The binder covered a surface of the target made of proline-rich loops, a strand carrying two tyrosines, and a scattering of acidic side chains. The target was an integron-associated effector binding protein domain-containing protein from Bacillota, possibly one domain of it, and the binder was an 83-residue minibinder that met it with three helices. All structures and outcomes here were computed, and none was tested by experiment.

Target sequence: MQTIIIVLDPGELVNPDLDLRYCVPDRIAELTNDSIRDNGYDYIDTEEHKPGPLMGIWLETEDAGENWPAVLNILQMEKFRGNDLSKSAKIYISDHEADDIENCVLVYPQ

Starting binder: VSIELSEEELIELIEMADEIMEEMFNLLREMKEAEENGEDGSELEREYEELEEIFDEIDKKMKNHPNFKRRFRKIRKERRKRQ

The first variant was R29K/R80K. Binder Arg29 had hydrogen-bonded to the backbone of target Pro16, while binder Arg80 lay against target Tyr22 and formed salt bridges with Asp26 and Asp38. Predicted affinity came back about level, so the starting design remained the running best. Binder Lys29 lost the hydrogen bond, but Lys80 kept both salt bridges, suggesting that either positive side chain suited this acidic patch.

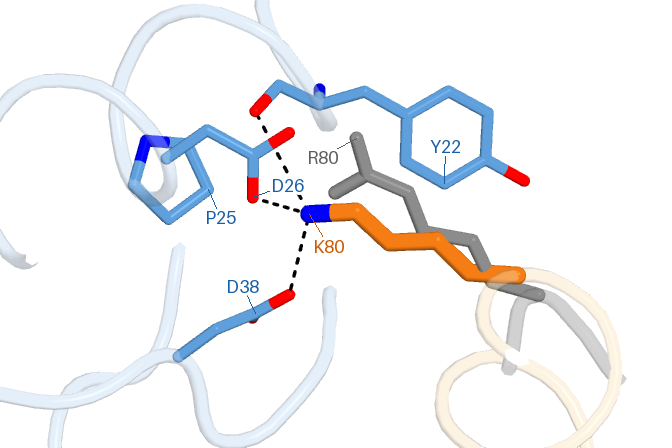
R80K is shown with the old side chain gray, the new one orange, and target Tyr22, Pro25, Asp26 and Asp38 blue. Each close-up shows one of several predicted models, with close polar atoms joined by dashes; a bond that most other predictions lack is treated as absent in the text.

R76T/R80K also replaced binder Arg76, which had lain along target Tyr41, Asp42 and Tyr43, pairing with the aspartate. Under these changes, predicted affinity went up, and both were carried forward. Binder Thr76 kept a hydrogen bond to the backbone of target Tyr41, and binder Phe72 gained contact with target Tyr41 and Asp42. The shorter threonine may have let the third helix settle against the strand, though it was never tried alone.

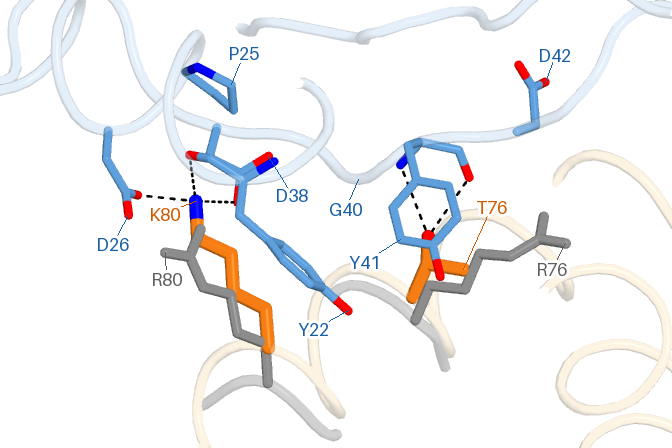
R76T and R80K are shown with target Tyr22, Asp26, Asp38, Tyr41 and Asp42.

K32Y/E52Q altered binder Lys32 and Glu52, which had hydrogen-bonded to the target backbone at Leu13 and Gly52, respectively. The modelled outcome for engagement was essentially no change. Neither replacement made much contact, so both bonds appeared dispensable.

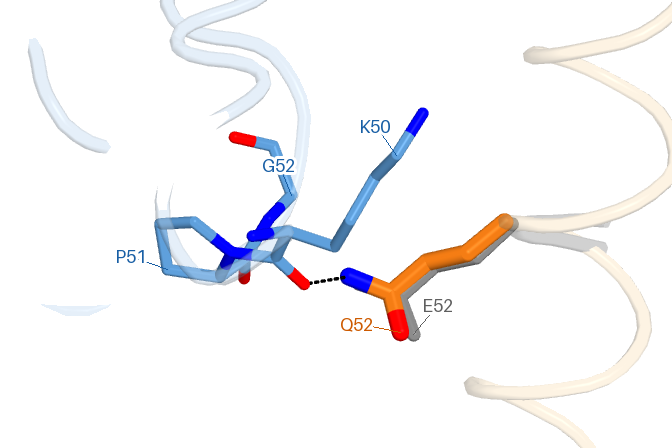
E52Q is shown beside target Lys50, Pro51 and Gly52.

L28T/K80G shortened binder Leu28, which had rested on target Pro10 and Pro16, and removed the salt-bridging side chain of binder Lys80. With the running best as the baseline, the pair left predicted affinity about where it was. The threonine still touched target Pro16, while the glycine gave up both salt bridges. Those may have been worth little, as ion pairs exposed to water often are.

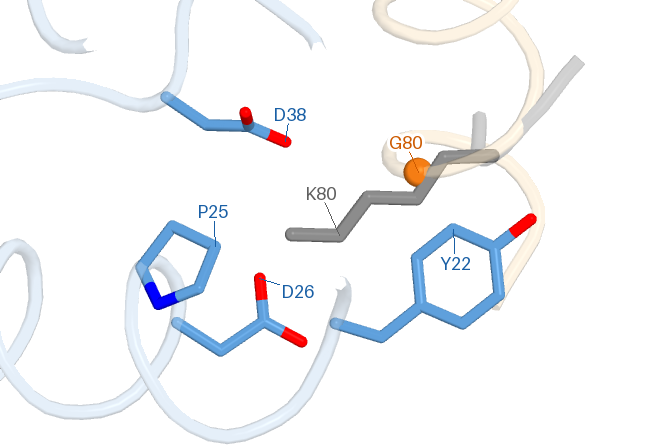
K80G is shown with target Tyr22, Pro25, Asp26 and Asp38.

R29T/K32N replaced two first-helix residues that had hydrogen-bonded to the target backbone at Pro16 and Leu13. This variant's predicted grip was no tighter or looser than before. Both shorter side chains only grazed the loop, which suggested that binding depended little on these polar contacts.

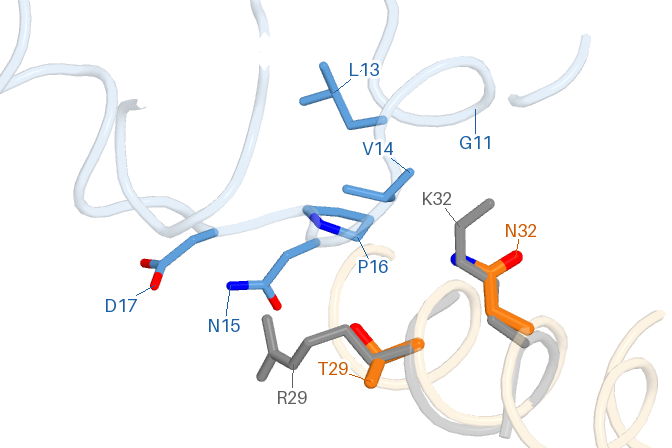
R29T and K32N are shown along the target loop containing Leu13, Val14 and Pro16.

In D18N/L28E, the residues replaced were binder Asp18, which had hydrogen-bonded to target Tyr41 and Tyr43, and the proline-facing binder Leu28. The affinity prediction came back lower. The asparagine kept only the bond to target Tyr41, and the glutamate set a charge against target Pro10 and Pro16. Either the missing bond or the poorly solvated charge could have been responsible.

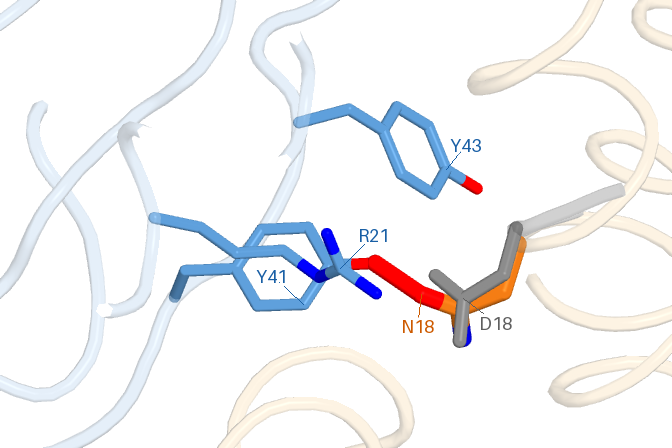
D18N is shown with target Arg21, Tyr41 and Tyr43.

A17M/F55Y enlarged binder Ala17, which had touched target Tyr43, and binder Phe55, which had sat against target Tyr43, Asp45 and Pro53. Under this pair, computed affinity held steady. The methionine still met target Tyr43, and the new tyrosine stayed on target Tyr43 and Pro53, so a similar ring apparently did the same job.

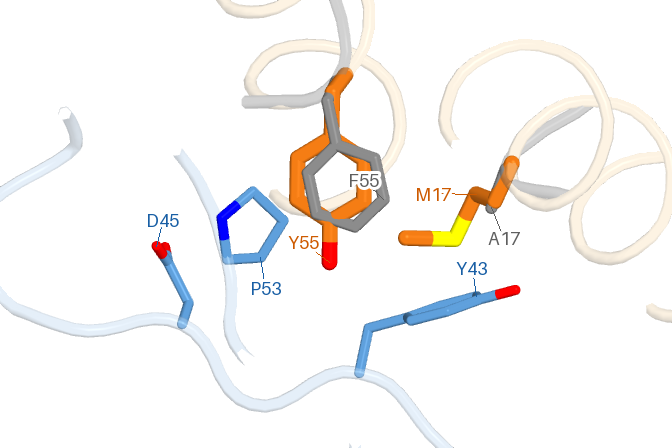
A17M and F55Y are shown with target Tyr43, Asp45 and Pro53.

F25E/R79L replaced binder Phe25, nestled among target Pro10, Pro16, Asp17, Leu18 and Met55, and binder Arg79, which had only brushed target Tyr41. The predicted outcome for engagement was a loss. The glutamate hydrogen-bonded to the backbone of target Leu18 but lost Pro10 and Met55, and binder Leu79 found no lasting partner. A polar bond probably could not repay the loss of a ring in this largely nonpolar patch.

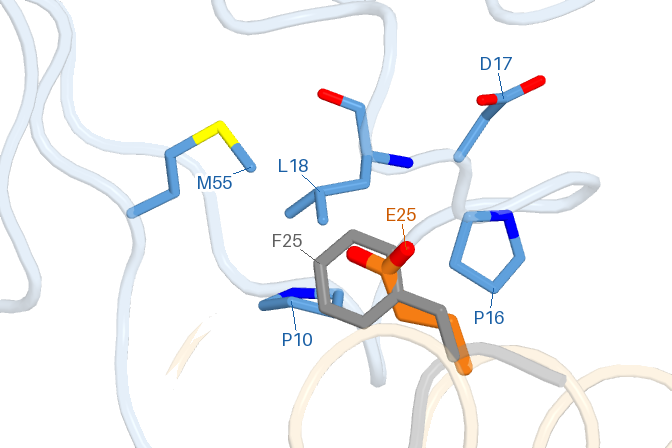
F25E is shown among target Pro10, Pro16, Asp17, Leu18 and Met55.

D18M/R70N changed binder Asp18, partner of the two target tyrosines, and binder Arg70, which had paired with target Asp99. Relative to the running best, it lowered predicted affinity. The methionine leaned on target Tyr41 without either hydrogen bond, and the asparagine had no stable contact. Both losses may have counted.

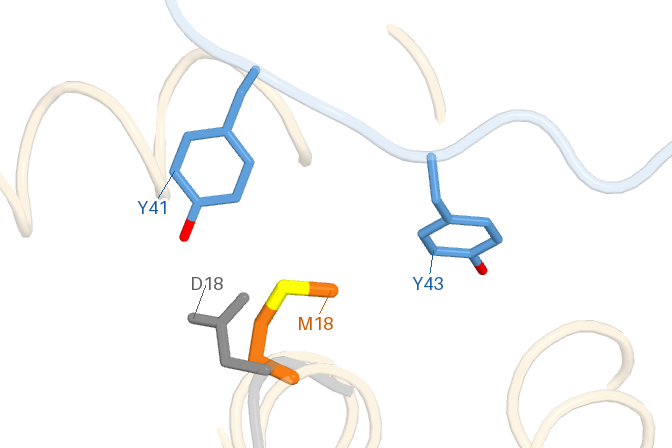
D18M is shown beside target Tyr41 and Tyr43.

E52Y/Q83W put rings in place of binder Glu52, which had lain on target Pro51 and Gly52, and binder Gln83, which had scarcely reached target Tyr22. The modelled grip was about as tight as before. The tyrosine hydrogen-bonded to target Asp45, and the tryptophan rested on target Tyr22. The contacts did not explain why these additions brought no gain.

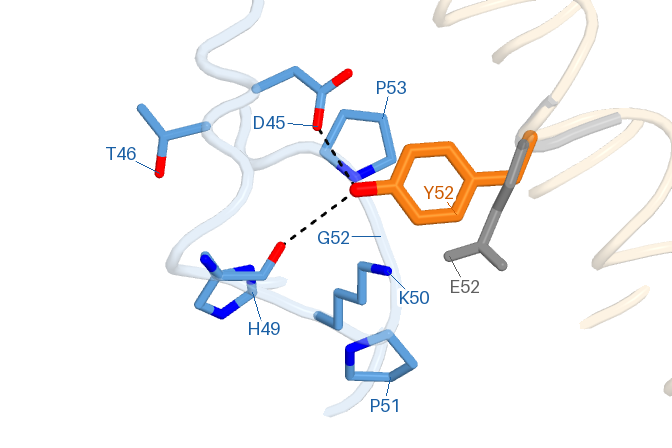
E52Y is shown with target Asp45, Pro51, Gly52 and Pro53.

L28F/F55I added a ring at binder Leu28, on target Pro10 and Pro16, and removed that of binder Phe55, on target Tyr43, Asp45 and Pro53. Predicted affinity came back far lower. The phenylalanine spread to target Gly11 and Pro51, while the isoleucine kept only target Pro53. Crowding at one position, lost packing at the other, or both were plausible causes.

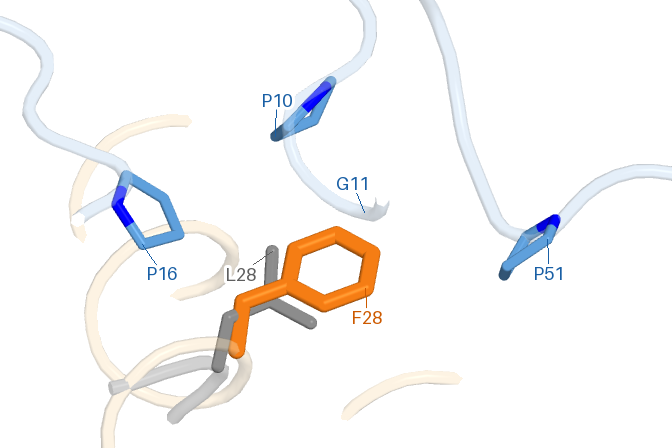
L28F is shown with target Pro10, Gly11, Pro16 and Pro51.

E52A/I58V trimmed binder Glu52, hydrogen-bonded to target Gly52, and binder Ile58, which had no regular contact with the target. Under these changes, expected affinity held steady. The alanine touched only target Pro51 and the valine stayed out of the interface, again suggesting that the glutamate's bond was optional.

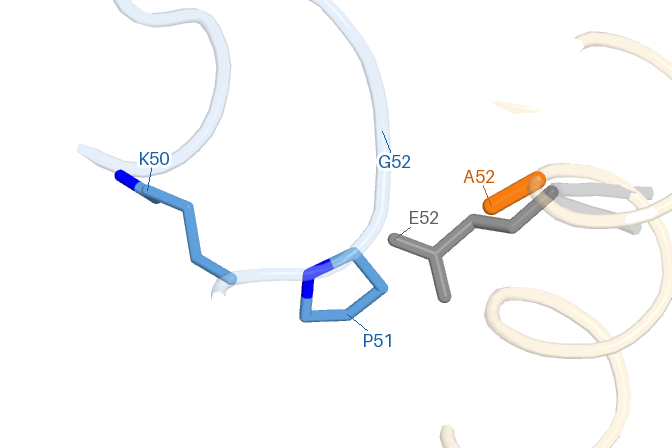
E52A is shown beside target Lys50, Pro51 and Gly52.

M21Y/F72I replaced binder Met21, which had lain against target Tyr43 and Pro53, and binder Phe72, which had covered target Tyr41 through Tyr43. The computed outcome for engagement was a large loss. The tyrosine added contacts with target Leu18 and Met55 and a backbone hydrogen bond to Pro53, but the isoleucine kept only target Asp42. A rigid ring may have fitted less well than flexible methionine, or uncovering the target tyrosines may have been costly.

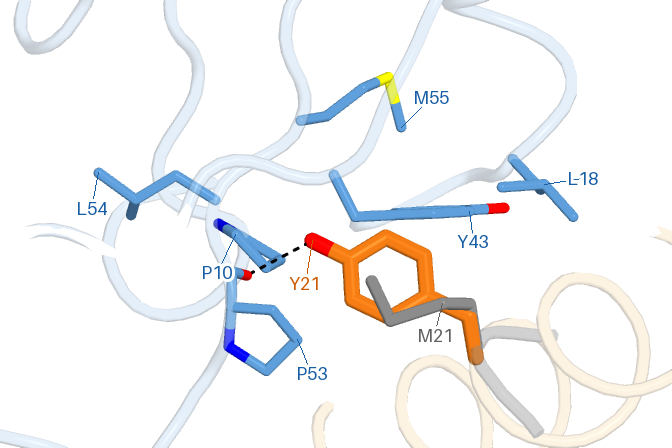
M21Y is shown with target Leu18, Tyr43, Pro53 and Met55.

L28W/K32A changed binder Leu28, on the target prolines, and binder Lys32, which had reached target Leu13, Val14 and Pro16. Against the running best, it sharply lowered predicted affinity. The tryptophan met target Pro10 and Gly11 but left Pro16, and the alanine lost contact. Since other variants had tolerated losing the lysine, the bulky tryptophan was the likelier cause.

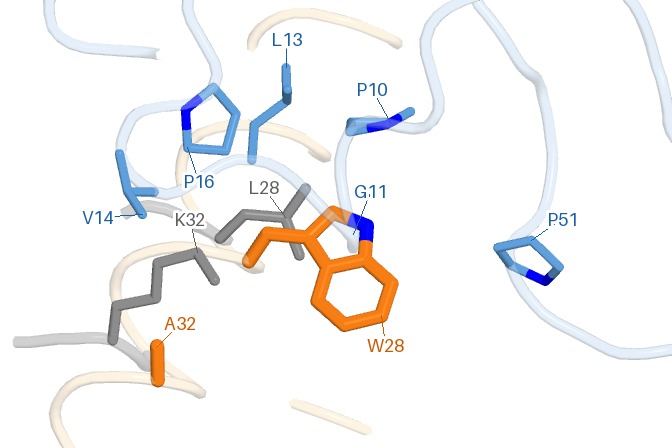
L28W and K32A are shown with target Pro10, Gly11, Leu13, Val14 and Pro16.

E52H/F55W altered the second helix, where binder Glu52 had met target Pro51 and Gly52, and binder Phe55 had met target Tyr43, Asp45 and Pro53. The variant's predicted grip was looser than before. The histidine hydrogen-bonded to the backbone of target Pro51, and the tryptophan kept the old ring's partners. Contacts lost elsewhere hinted that the larger ring had nudged the binder out of position.

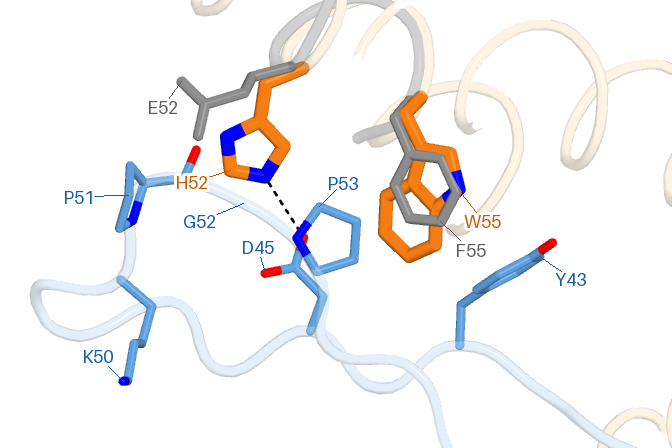
E52H and F55W are shown with target Tyr43, Asp45, Pro51, Gly52 and Pro53.

M24K/R73W replaced binder Met24, which had touched target Pro53, and binder Arg73, which had rested on target Trp58, paired with Asp42 and hydrogen-bonded to the backbone of Asp99. The affinity prediction fell steeply. The lysine hardly reached the target, and the tryptophan lay along target Tyr41 through Tyr43, hydrogen-bonding to Asp42. Losing a well-placed positive charge probably hurt, as may putting one near a proline.

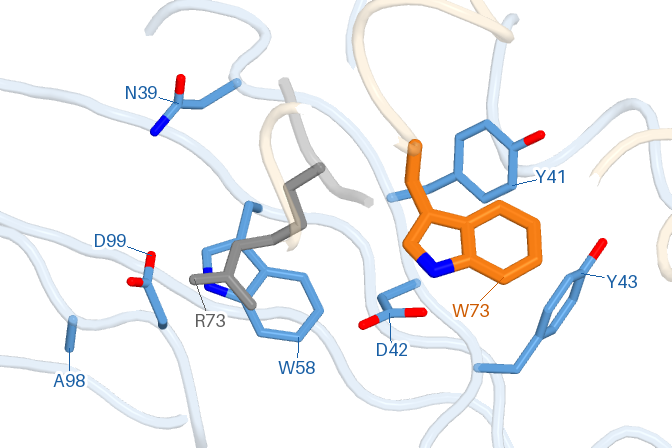
R73W is shown with target Tyr41, Asp42, Tyr43, Trp58 and Asp99.

D18W/T76L changed binder Asp18, bonded to target Tyr41 and Tyr43, and binder Thr76, bonded to the backbone of target Tyr41. Under this pair, predicted affinity went down. The tryptophan spread over target Arg21 and Tyr41 through Tyr43, and the leucine touched target Tyr41, but neither kept the hydrogen bonds. Broader contact seemed a poor substitute for them.

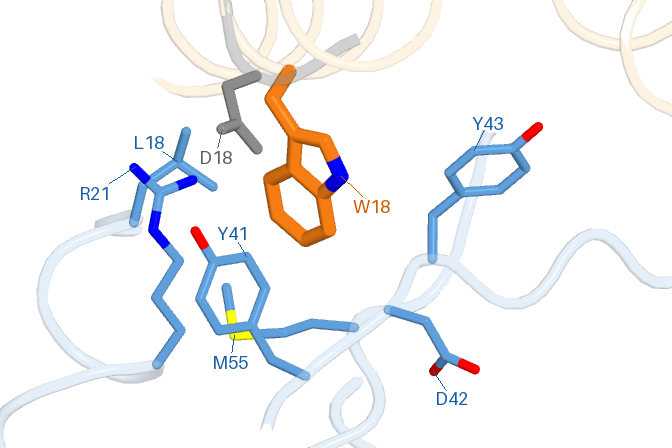
D18W is shown with target Arg21, Tyr41, Asp42 and Tyr43.

E22D/D59M replaced binder Glu22, which had skimmed target Leu18, and binder Asp59, which had sat near the likewise negative target Asp45. With the running best as the baseline, it raised predicted affinity, and both changes were kept. Binder Asp22 and Met21 now rested on target Leu18, Met59 of the binder only grazed target Tyr43, and binder Lys63 paired with target Asp45. Relief of repulsion and closer packing were both possible reasons.

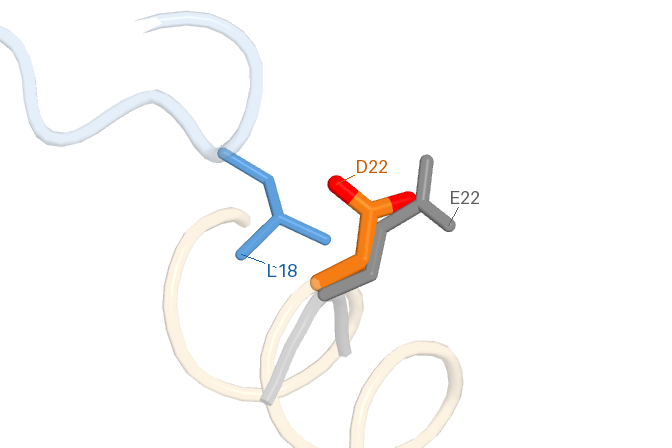
E22D is shown beside target Leu18.

F72L/R73V shortened binder Phe72, on target Tyr41 through Tyr43, and binder Arg73, which had engaged target Asp42, Trp58 and Asp99. The modelled grip was far looser than before. The leucine scarcely met the strand, the valine kept only target Trp58, and binder Lys69 lost its salt bridge to target Asp100. The smaller side chains apparently could not anchor the third helix.

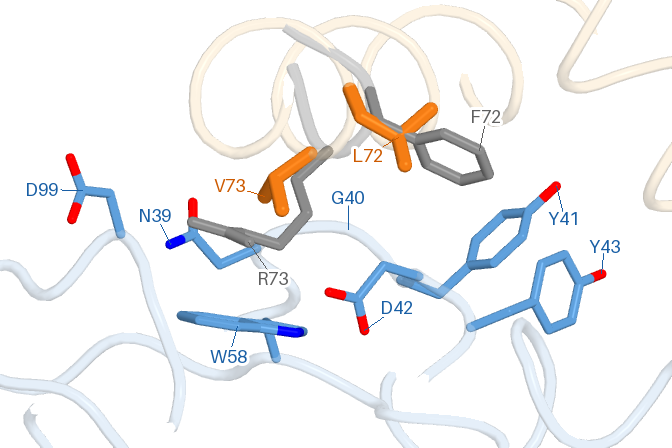
F72L and R73V are shown with target Tyr41, Asp42, Tyr43, Trp58 and Asp99.

The best design overall carried E22D/D59M/R76T/R80K and was predicted to bind better than the start, with a confidently modelled interface.

Final binder: VSIELSEEELIELIEMADEIMDEMFNLLREMKEAEENGEDGSELEREYEELEEIFDEIMKKMKNHPNFKRRFRKITKERKKRQ

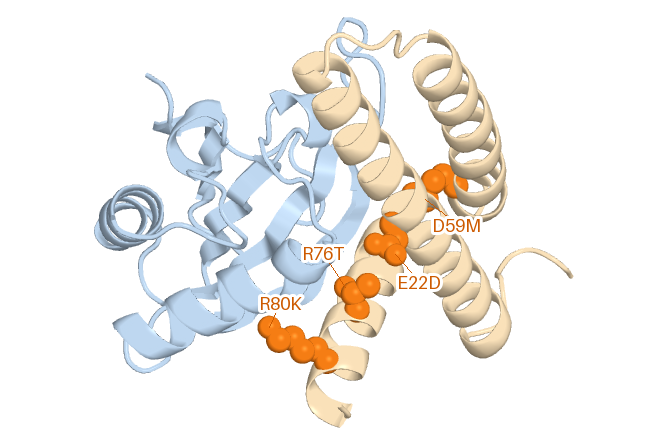
The final complex is shown with the target pale blue, the binder pale orange, and the side chains that differ from the start as orange spheres.

Because changes came in pairs, the preferences of single positions remained inferences. On the binder's first helix, the predictions favored Asp18 to hydrogen-bond to target Tyr41 and Tyr43, along with nonpolar binder Met21, Met24 and Phe25 against the target's prolines and Leu18. Binder position 28 suited a modest, uncharged side chain such as leucine or threonine. On the second helix, they favored phenylalanine or tyrosine at position 55, over target Tyr43 and Pro53. On the third, they favored binder Phe72 across the target tyrosines, binder Arg73 against target Asp42 and Trp58, and a small polar residue like binder Thr76 beside the strand.

The predictions argued against charges on the nonpolar patch, large rings at binder position 28, shrinking binder Phe72 and Arg73, and possibly an acid at binder position 59 near target Asp45. Binder positions 29, 32, 52 and 80 tolerated quite different side chains, even at the price of hydrogen bonds or salt bridges. What this target appeared to reward was a close fit over its tyrosines and prolines, supported by a few well-placed polar groups.